# Nanobody interface with Rhizobium quinol monooxygenase YgiN

Target, YgiN (possibly one domain of the protein): MATNNNETAALAPTTYFIKFKVKPGKNADFEKAIGEVMDGVREKETGNVYCDLLRFPEDHQTYAIVERFKDVEASAIHAEGEHIETFKAAILKNDLLDGPPEVQDLAFIRSK

Starting nanobody: EVQLVESGGGLVQAGGSLRLSCVASGITISRRTLAWYRQPPGNERDWVATINIYGLYYADSVKGRFTVSRDNAKNTLYLQMNSLEPEDTATYYCWDEQADIWGQGTLVTVSS

Predicted structure:
Amino acid sequence: MATNNNETAALAPTTYFIKFKVKPGKNADFEKAIGEVMDGVREKETGNVYCDLLRFPEDHQTYAIVERFKDVEASAIHAEGEHIETFKAAILKNDLLDGPPEVQDLAFIRSK
Amino acid sequence: EVQLVESGGGLVQAGGSLRLSCVASGITISRRTLAWYRQPPGNERDWVATINIYGLYYADSVKGRFTVSRDNAKNTLYLQMNSLEPEDTATYYCWDEQADIWGQGTLVTVSS
């Protein structure tokens, strides 16, 4: 027996916190572009556990995504999906962001 | 353990070119947020460029002259620096956002 369990998947990221700083006047365009990603996730990514779009209440130019995937394979499918490529193109074409997004990979510990 | 090792710095005349490398170990860089920063002598560390799943981002002072890229097979981040100016003189650092880990830096000196 070469391996005995799956608890050695330490630091395998399945949960992400992503923060976007959106340029003034671009909020509606940003929300449309990210909404299309989230629609694609809902329709096509059975490995997604949740994906929530949030905005800071006292900084309307800063958004966050909190999302979790079942495993590393599901997160890779998402990251390489056509919806992400479309979103990248929208960011560039419409000059949506004020600098690079912050991306933090997290290990899932618990939910209630 | 994440480690980043920069190389490729040196003395170059104004107008010249130089390519910096940052070899990563302990992570797979293909979808990570990685950045170049630089610290001019006696000054604060300044952001230069970022690559992540959402695209490529550059400070205004280097747009059109510098290009960030990565080679996933070599697990290496690059910074191609063209049309170098004396103001580009600095120690250049590679940074991994997720682990908040810096390399040791590589010195670039641009002489007039």
């Amino acid at each position: 027996m070469a391996t005995n369990n799956n608890e050695t998947a330490a630091l395998a990221p399945t949960t992400y916190f992503i923060k976007f700083k959106v340029k003034p006047g671009k909020n509606a365009d940003f929300e449309k572009a990210i909404g299309e990603v989230m629609d694609g996730v809902r329709e096509k990514e059975t490995g997604n556990v949740y994906c929530d779009l949030l905005r800071f209440p006292e900084d309307h130019q800063t958004y966050a995504i909190v999302e979790r995937f079942k495993d590393v394979e599901a997160s890779a499918i998402h990251a390489e999906g056509e919806h992400i490529e479309t979103f990248k193109a929208a960011i560039l074409k419409n000059d949506l962001l004020d600098g690079p997004p912050e991306v933090q990979d997290l290990a899932f510990i618990r939910s209630k | 353990e994440v480690q980043l090792v920069e190389s490729g710095g040196g003395l170059v005349q104004a107008g010249g070119s130089l390519r910096l490398s940052c070899v990563a170990s302990g992570i797979t860089i293909s979808r990570r947020t990685l950045a170049w920063y630089r610290q001019p002598p006696g000054n604060e560390r300044d952001w230069v460029a970022t690559i992540n799943i959402y695209g490529l981002y550059y400070a205004d002072s280097v747009k059109g002259r510098f290009t960030v890229s990565r080679d996933n097979a070599k697990n290496t981040l690059y910074l191609q620096m063209n049309s170098l100016e004396p103001e580009d003189t600095a120690t250049y650092y590679c940074w991994d956002e997720q682990a908040d880990i810096w390399g040791q830096g590589t010195l670039v000196t641009v002489s007039s």

The site combined helices, strands and a loop of the target. In the starting model, binder Trp47, Thr50 and Tyr57 gathered around target Pro100, while binder Tyr54 reached a hydrophobic patch that included target Ile18, Phe20 and Phe87. Binder Asn52, Glu97 and Gln98 hydrogen-bonded to the target backbone at Pro101, Val103 and Asp105, respectively, and binder Arg31 rested against target Ala76.

All structures and binding outcomes here came from computation rather than experiment. Residues are numbered sequentially along each chain, not by an antibody scheme. Each mutant was made from, and compared with, the best design up to that point, called the template.

## Binder loops across the site

Carrying arginine in place of Ser30, the binder was predicted to bind better than the starting design. The serine, in CDR1, had no stable partner, whereas the longer, positively charged arginine formed a salt bridge with Glu80 on a target helix. That charge pairing probably explained the gain, and the mutant became the template.

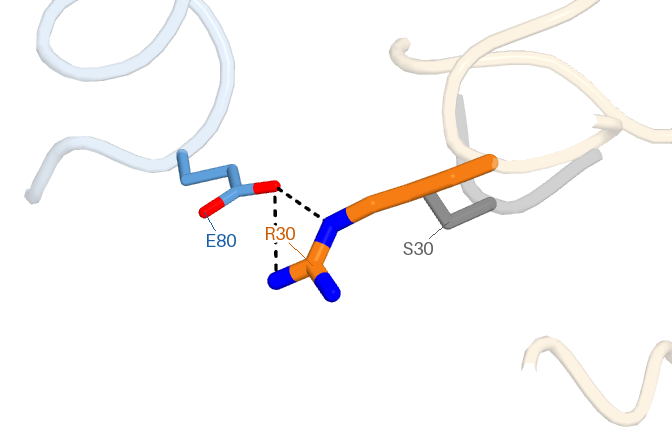
Arginine in place of binder Ser30 near target Glu80, with the old side chain gray, the new one orange and target residues blue. In every panel, a dashed line is a polar contact in that particular model; some don't hold up in repeat predictions, and the text doesn't count them.

Aspartate in place of Gln98, in the binder's CDR3, was a predicted regression from the template. Like the glutamine, it lay against target Asp105 and hydrogen-bonded to its backbone, and it added a hydrogen bond to target Gln104. It also brought a negative charge close to Asp105, so repulsion, shorter reach or both may have outweighed the new bond.

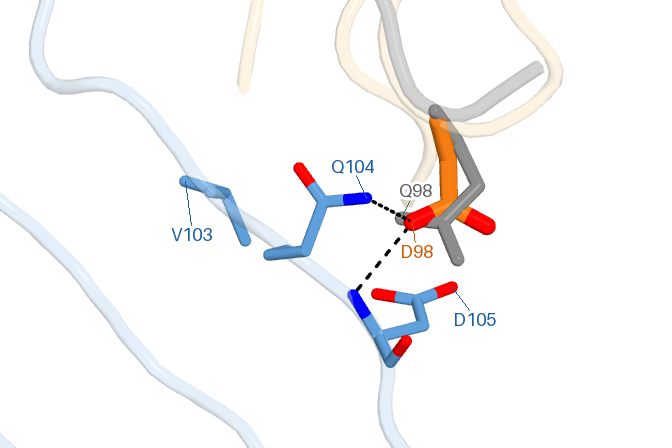
Aspartate in place of binder Gln98, with target Val103, Gln104 and Asp105.

The modelled outcome of tyrosine in place of Thr50, in CDR2, was a large loss of binding. Either residue touched target Pro100, but with tyrosine the binder shifted. Despite some new contacts elsewhere, binder Trp47 left that proline and binder Glu97 lost its hydrogen bond to the backbone of target Val103. The ring was probably too bulky for the space the threonine had occupied.

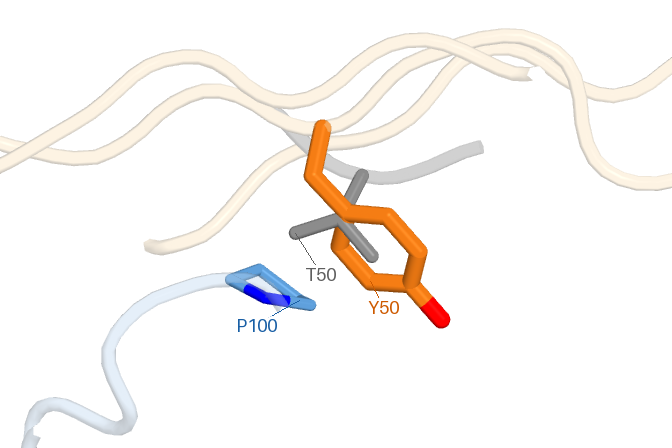
Tyrosine in place of binder Thr50, beside target Pro100.

As for isoleucine in place of Thr33, in CDR1, this mutant was expected to bind far worse. The threonine had only grazed target Val103. No reliable arrangement of the complex emerged with isoleucine, so there were no new contacts from which to explain the loss.

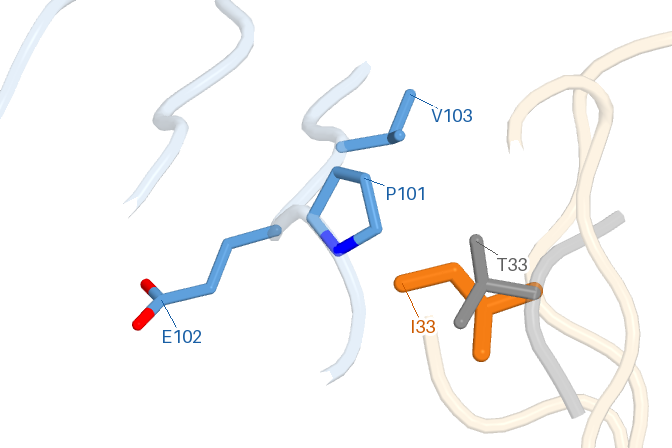
Isoleucine in place of binder Thr33, with target Pro101, Glu102 and Val103.

## CDR2 and the neighbouring Arg32

With phenylalanine in place of Tyr57, the binder improved in predicted binding. The CDR2 ring still lay along target Gly99, Pro100 and Pro101 and now also met target Leu97, suggesting that this nonpolar loop suited a ring without a hydroxyl. Elsewhere, binder Arg32 gained a salt bridge to target Asp105 and binder Ile53 reached target Ile84, although binder Gln98 lost its backbone hydrogen bond. The mutation was carried forward alongside Arg30.

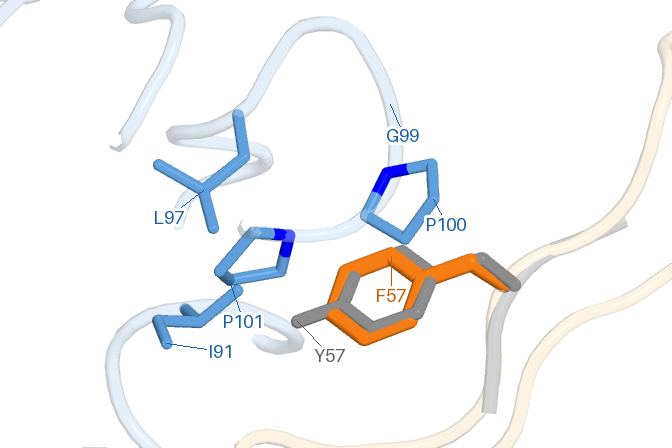
Phenylalanine in place of binder Tyr57, with target Ile91, Leu97, Gly99, Pro100 and Pro101.

Proline in place of Ile53, in CDR2, was computed to be a step back from the template. The isoleucine had nestled against Ala79 and Ile84 on the target's helical surface, whereas proline made only glancing contacts. The salt bridge from binder Arg32 also disappeared. Proline's short ring and constrained backbone probably left it unable to fill the same space.

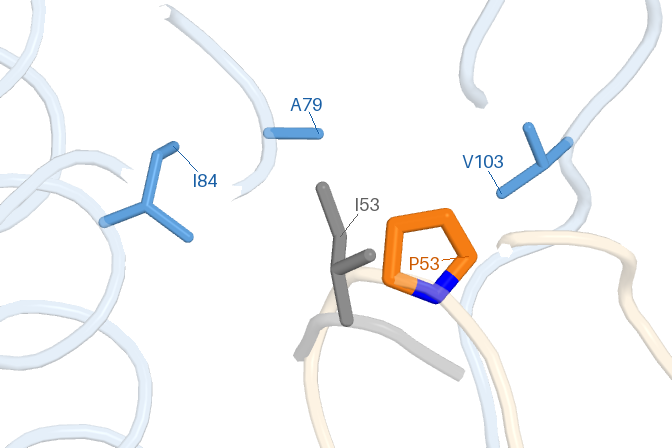
Proline in place of binder Ile53, with target Ala79, Ile84 and Val103.

The result of glutamine in place of Gly55, also in CDR2, was a large predicted loss. The glycine had just brushed target Lys88. Glutamine reached target Ile91, but the binder moved, and its Arg31 abandoned target Ala76 and Glu80 for target Tyr16 and Glu67. This turn may have needed glycine's small size or its unusual backbone freedom.

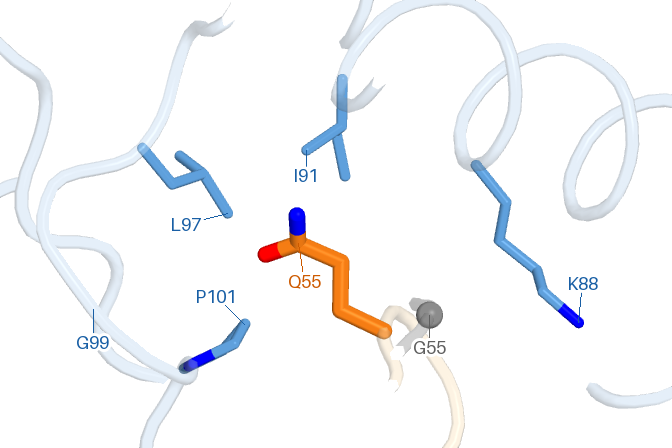
Glutamine in place of binder Gly55, with target Lys88, Ile91, Leu97, Gly99 and Pro101.

The mutant with leucine in place of Arg32, in CDR1, bound worse in the model. Arginine's salt bridge to target Asp105 vanished, and leucine found no lasting contact. Binder Ile53 also slipped off target Ile84. A nonpolar side chain seemed a poor match for this acidic edge of the site.

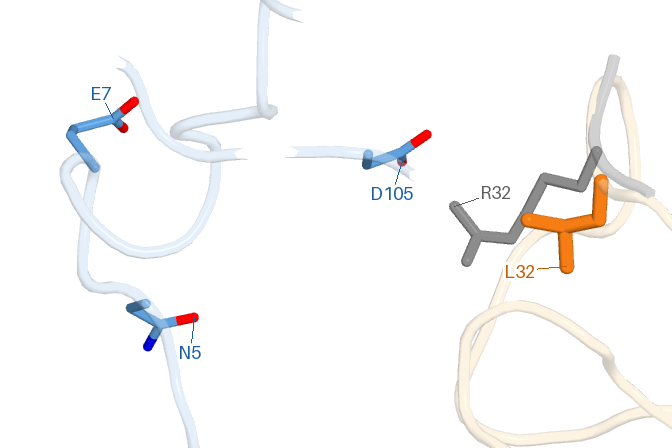
Leucine in place of binder Arg32, with target Asn5, Glu7 and Asp105.

Carrying leucine in place of Phe57, the binder had weaker predicted binding than the template. Leucine kept contact with target Leu97, Gly99 and Pro100 but not Pro101. The binder also repositioned, with its Arg30 taking over helix contacts from its Arg31. Hydrophobicity alone was apparently not enough, and the broad aromatic face may have covered the prolines better.

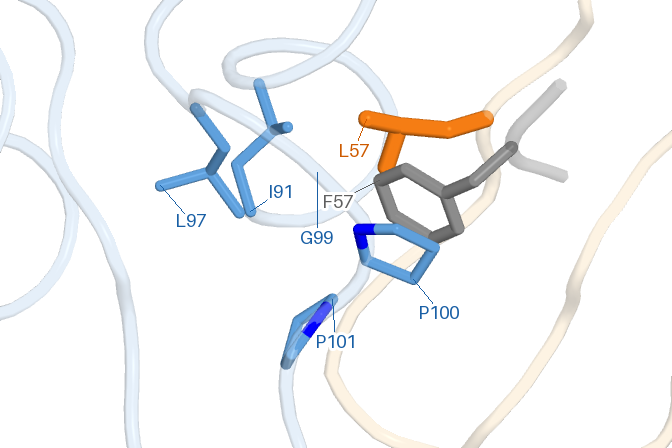
Leucine in place of binder Phe57, with target Ile91, Leu97, Gly99, Pro100 and Pro101.

## CDR1 and the CDR2 turn

Lysine in place of Thr33 was a large regression in computed binding. Unlike the threonine, it sat firmly against target Val103 and formed a salt bridge with target Asp105. However, binder Ile53 lost target Ala79 and Ile84, and binder Gln98 came off Val103. The attractive local contacts may have come at the expense of packing elsewhere.

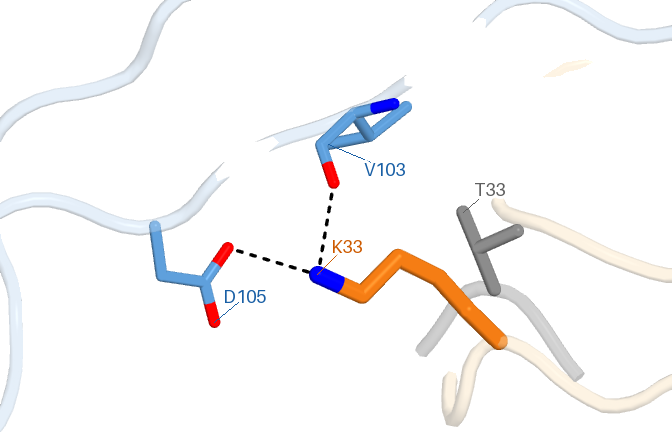
Lysine in place of binder Thr33, with target Val103 and Asp105.

The predicted outcome of lysine in place of Arg32 was essentially no change, and the template kept its arginine. Lysine did not maintain the salt bridge to target Asp105 or any other steady contact. Since leucine had lost the same bridge and fared worse, positive charge or polarity here may have mattered more than the bridge itself.

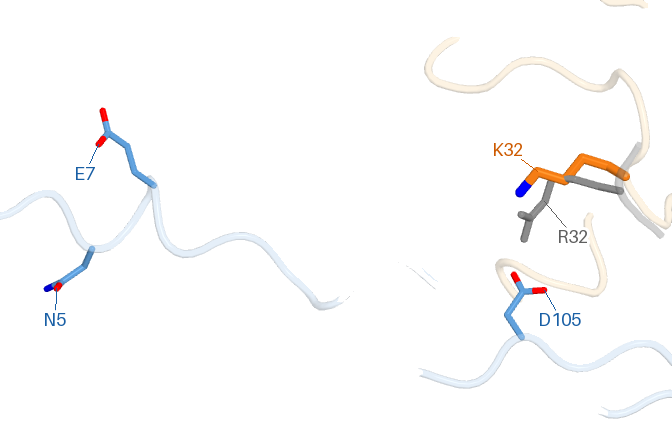
Lysine in place of binder Arg32, with target Asn5, Glu7 and Asp105.

As for phenylalanine in place of Gly55, the mutant was expected to bind far worse. Glycine had sat lightly beside target Lys88, and with the ring added, the binder could not be placed with confidence. Together with the glutamine result, this suggested that the turn had little tolerance for a sizeable side chain, polar or not.

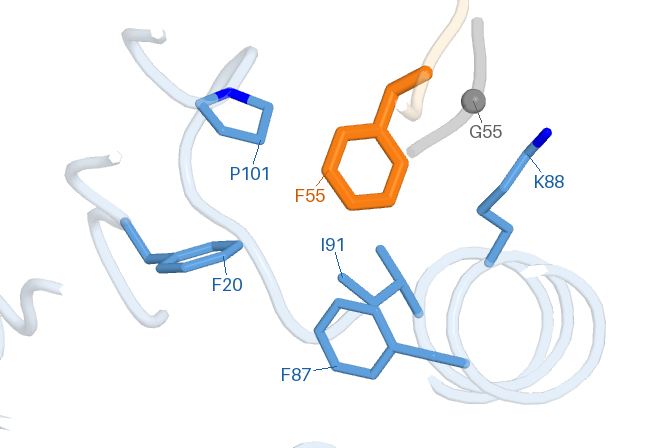
Phenylalanine in place of binder Gly55, with target Phe20, Phe87, Lys88, Ile91 and Pro101.

With arginine in place of Thr33, predicted binding was about unchanged, and the mutation was not kept. Arginine pressed against target Val103 and paired with target Asp105, but binder Arg32 lost its own bridge to that aspartate. Binder Asn52 and Glu97 lost their hydrogen bonds to the target backbone, and binder Lys63 approached the like-charged target Lys23. Gains and losses may have cancelled, though the contacts did not establish why lysine had fared so much worse here.

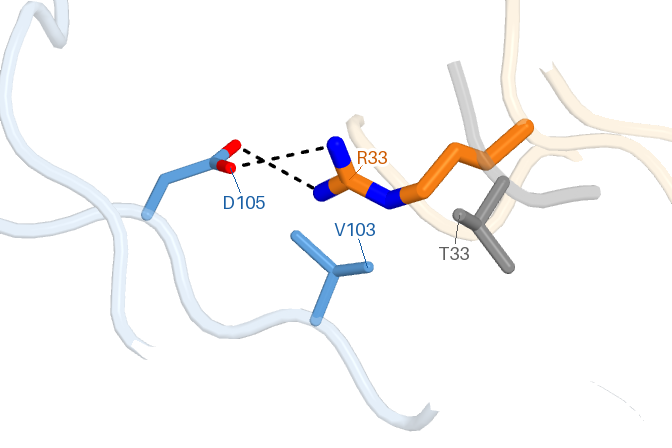
Arginine in place of binder Thr33, with target Val103 and Asp105.

Serine in place of Thr33 was a predicted improvement on the template. Although smaller, serine made fuller contact with target Val103, and binder Glu97 settled against target Glu102 and Val103. Binder Asn52 gave up its hydrogen bond to target Pro101. Removing threonine's methyl group may have let the binder fit more closely against the strand. This mutant became the template, retaining Arg30 and Phe57.

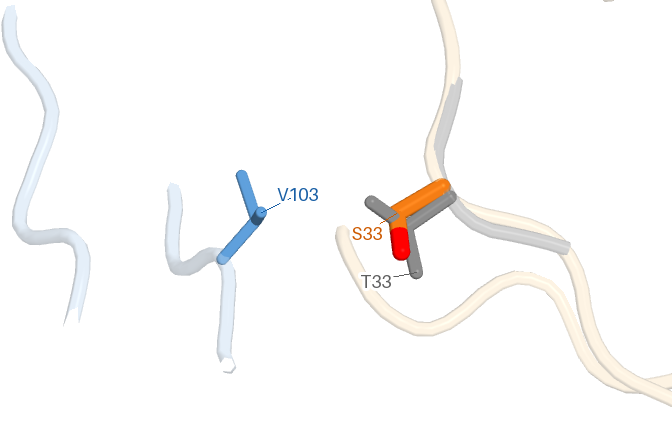
Serine in place of binder Thr33, beside target Val103.

The modelled effect of phenylalanine in place of Gly26 was negligible, and glycine was retained. At the start of CDR1, the glycine had only skimmed target Leu11, and phenylalanine made no persistent contact. The position was probably too peripheral for the added hydrophobic surface to help.

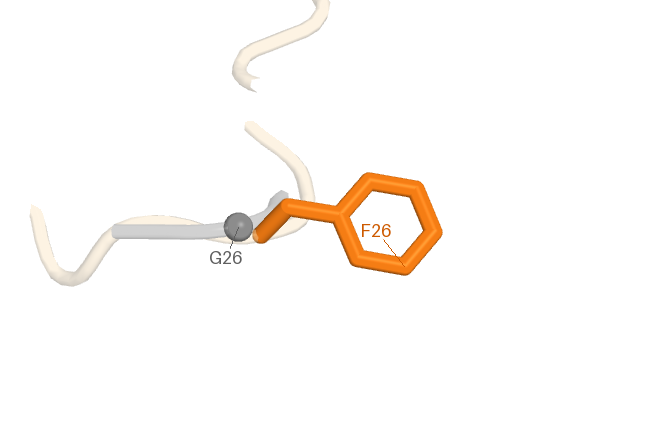
Phenylalanine in place of binder Gly26, with no target residue near enough to be drawn.

## The CDR2 tip and CDR3

The mutant with arginine in place of Ile53 was predicted to bind worse. It exchanged packing against target Ala79 and Ile84 for a salt bridge to target Glu67, while binder Glu97 came close to the negative charge of target Glu102. As with proline, giving up isoleucine's nonpolar fit appeared costly, and the new charge pair did not seem to compensate.

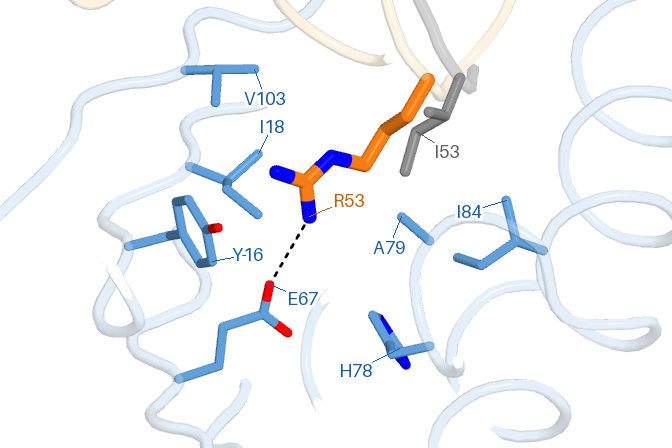
Arginine in place of binder Ile53, with target residues including Glu67, Ala79 and Ile84.

Carrying leucine in place of Tyr54, in CDR2, the binder was impaired in computed binding. Leucine still touched target Phe20, Phe87 and Pro101 but no longer reached target Ile18. Binder Asn52 and Ile53 picked up contact with target Val103, while binder Arg31 lost its packing along the helix. The longer aromatic side chain probably filled this hydrophobic patch more completely.

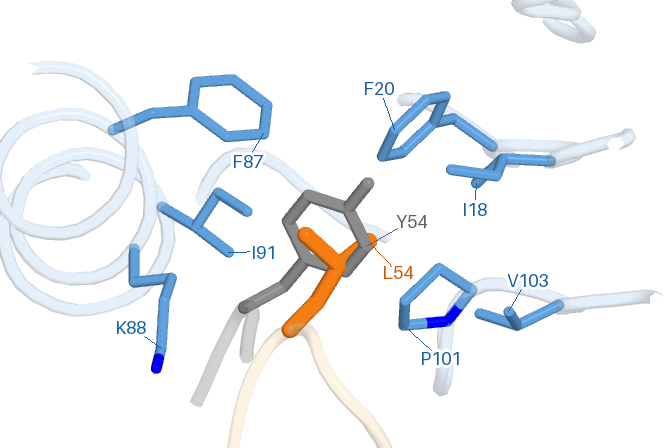
Leucine in place of binder Tyr54, with target residues including Ile18, Phe20, Phe87 and Pro101.

Asparagine in place of Gln98 was a predicted regression. In this template, the glutamine lay against target Val103 and Asp105 and hydrogen-bonded to the latter. Asparagine traded Val103 for target Gln104 and bonded to the Asp105 backbone instead. Among other rearrangements, binder Ser33 left Val103 and binder Arg31 lost its salt bridge to target Glu80. Both aspartate and asparagine had now done worse, suggesting that side-chain length mattered even without a charge clash.

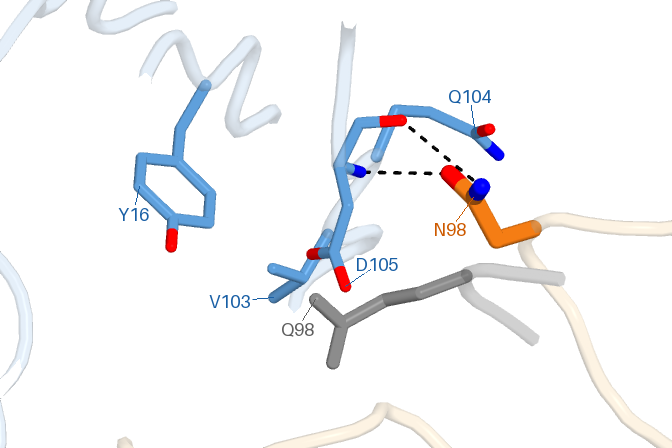
Asparagine in place of binder Gln98, with target Tyr16, Val103, Gln104 and Asp105.

The outcome of leucine in place of Asn52, in CDR2, was a loss in modelled binding. By this stage the asparagine made only faint contact with target Pro101 and Val103. Leucine sat more firmly on the proline, but the adjacent binder Ile53 lost target Ile84. Asparagine may have helped to shape the loop, although the contacts alone did not show this.

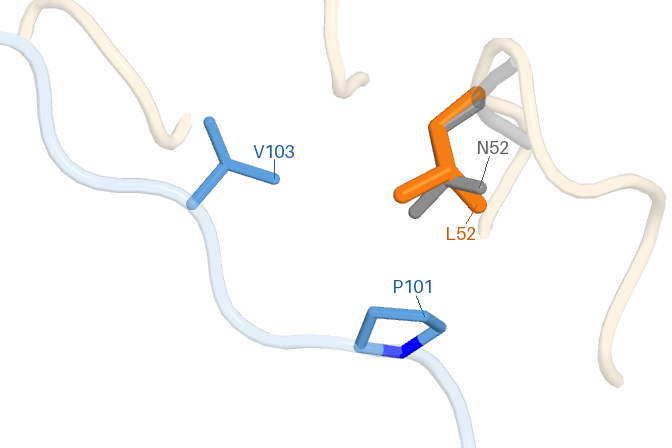
Leucine in place of binder Asn52, with target Pro101 and Val103.

## The whole interface

The best design carried arginine in place of Ser30, serine in place of Thr33 and phenylalanine in place of Tyr57. It was predicted to bind far better than the starting nanobody, and its interface was modelled with confidence.

Final nanobody: EVQLVESGGGLVQAGGSLRLSCVASGITIRRRSLAWYRQPPGNERDWVATINIYGLFYADSVKGRFTVSRDNAKNTLYLQMNSLEPEDTATYYCWDEQADIWGQGTLVTVSS

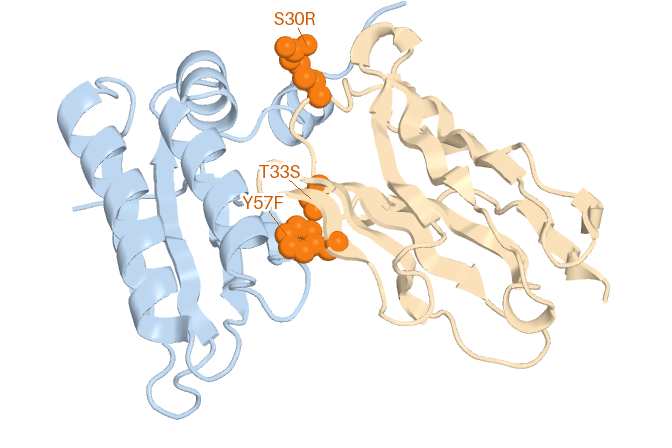
The final complex, with the target pale blue, the binder pale orange and the side chains that differ from the start as orange spheres.

## What the target wanted from a binder

The predictions favored aromatic and nonpolar side chains in CDR2. Binder Phe57 covered the target loop from Leu97 to Pro101, binder Tyr54 met target Ile18, Phe20 and Phe87, and binder Ile53 fitted against target Ala79 and Ile84. Binder Trp47 and Thr50 completed the packing around target Pro100.

Around that core, they favored positive charge in CDR1, with binder Arg30 and Arg31 facing target Glu80 and binder Arg32 facing target Asp105, though lysine served about as well at position 32. Along the target strand from Glu102 to Asp105, the preferred binder arrangement had a small serine at 33, a backbone hydrogen bond from Glu97 and the full reach of glutamine at 98.

The predictions went against a bulky ring at binder position 50, sizeable side chains at 55, isoleucine or lysine at 33, proline or arginine at 53, shorter side chains at 98, and leucine at 32, 52, 54 or 57. A directly introduced salt bridge was favored at a previously idle position, but brought no predicted gain where it displaced existing contacts.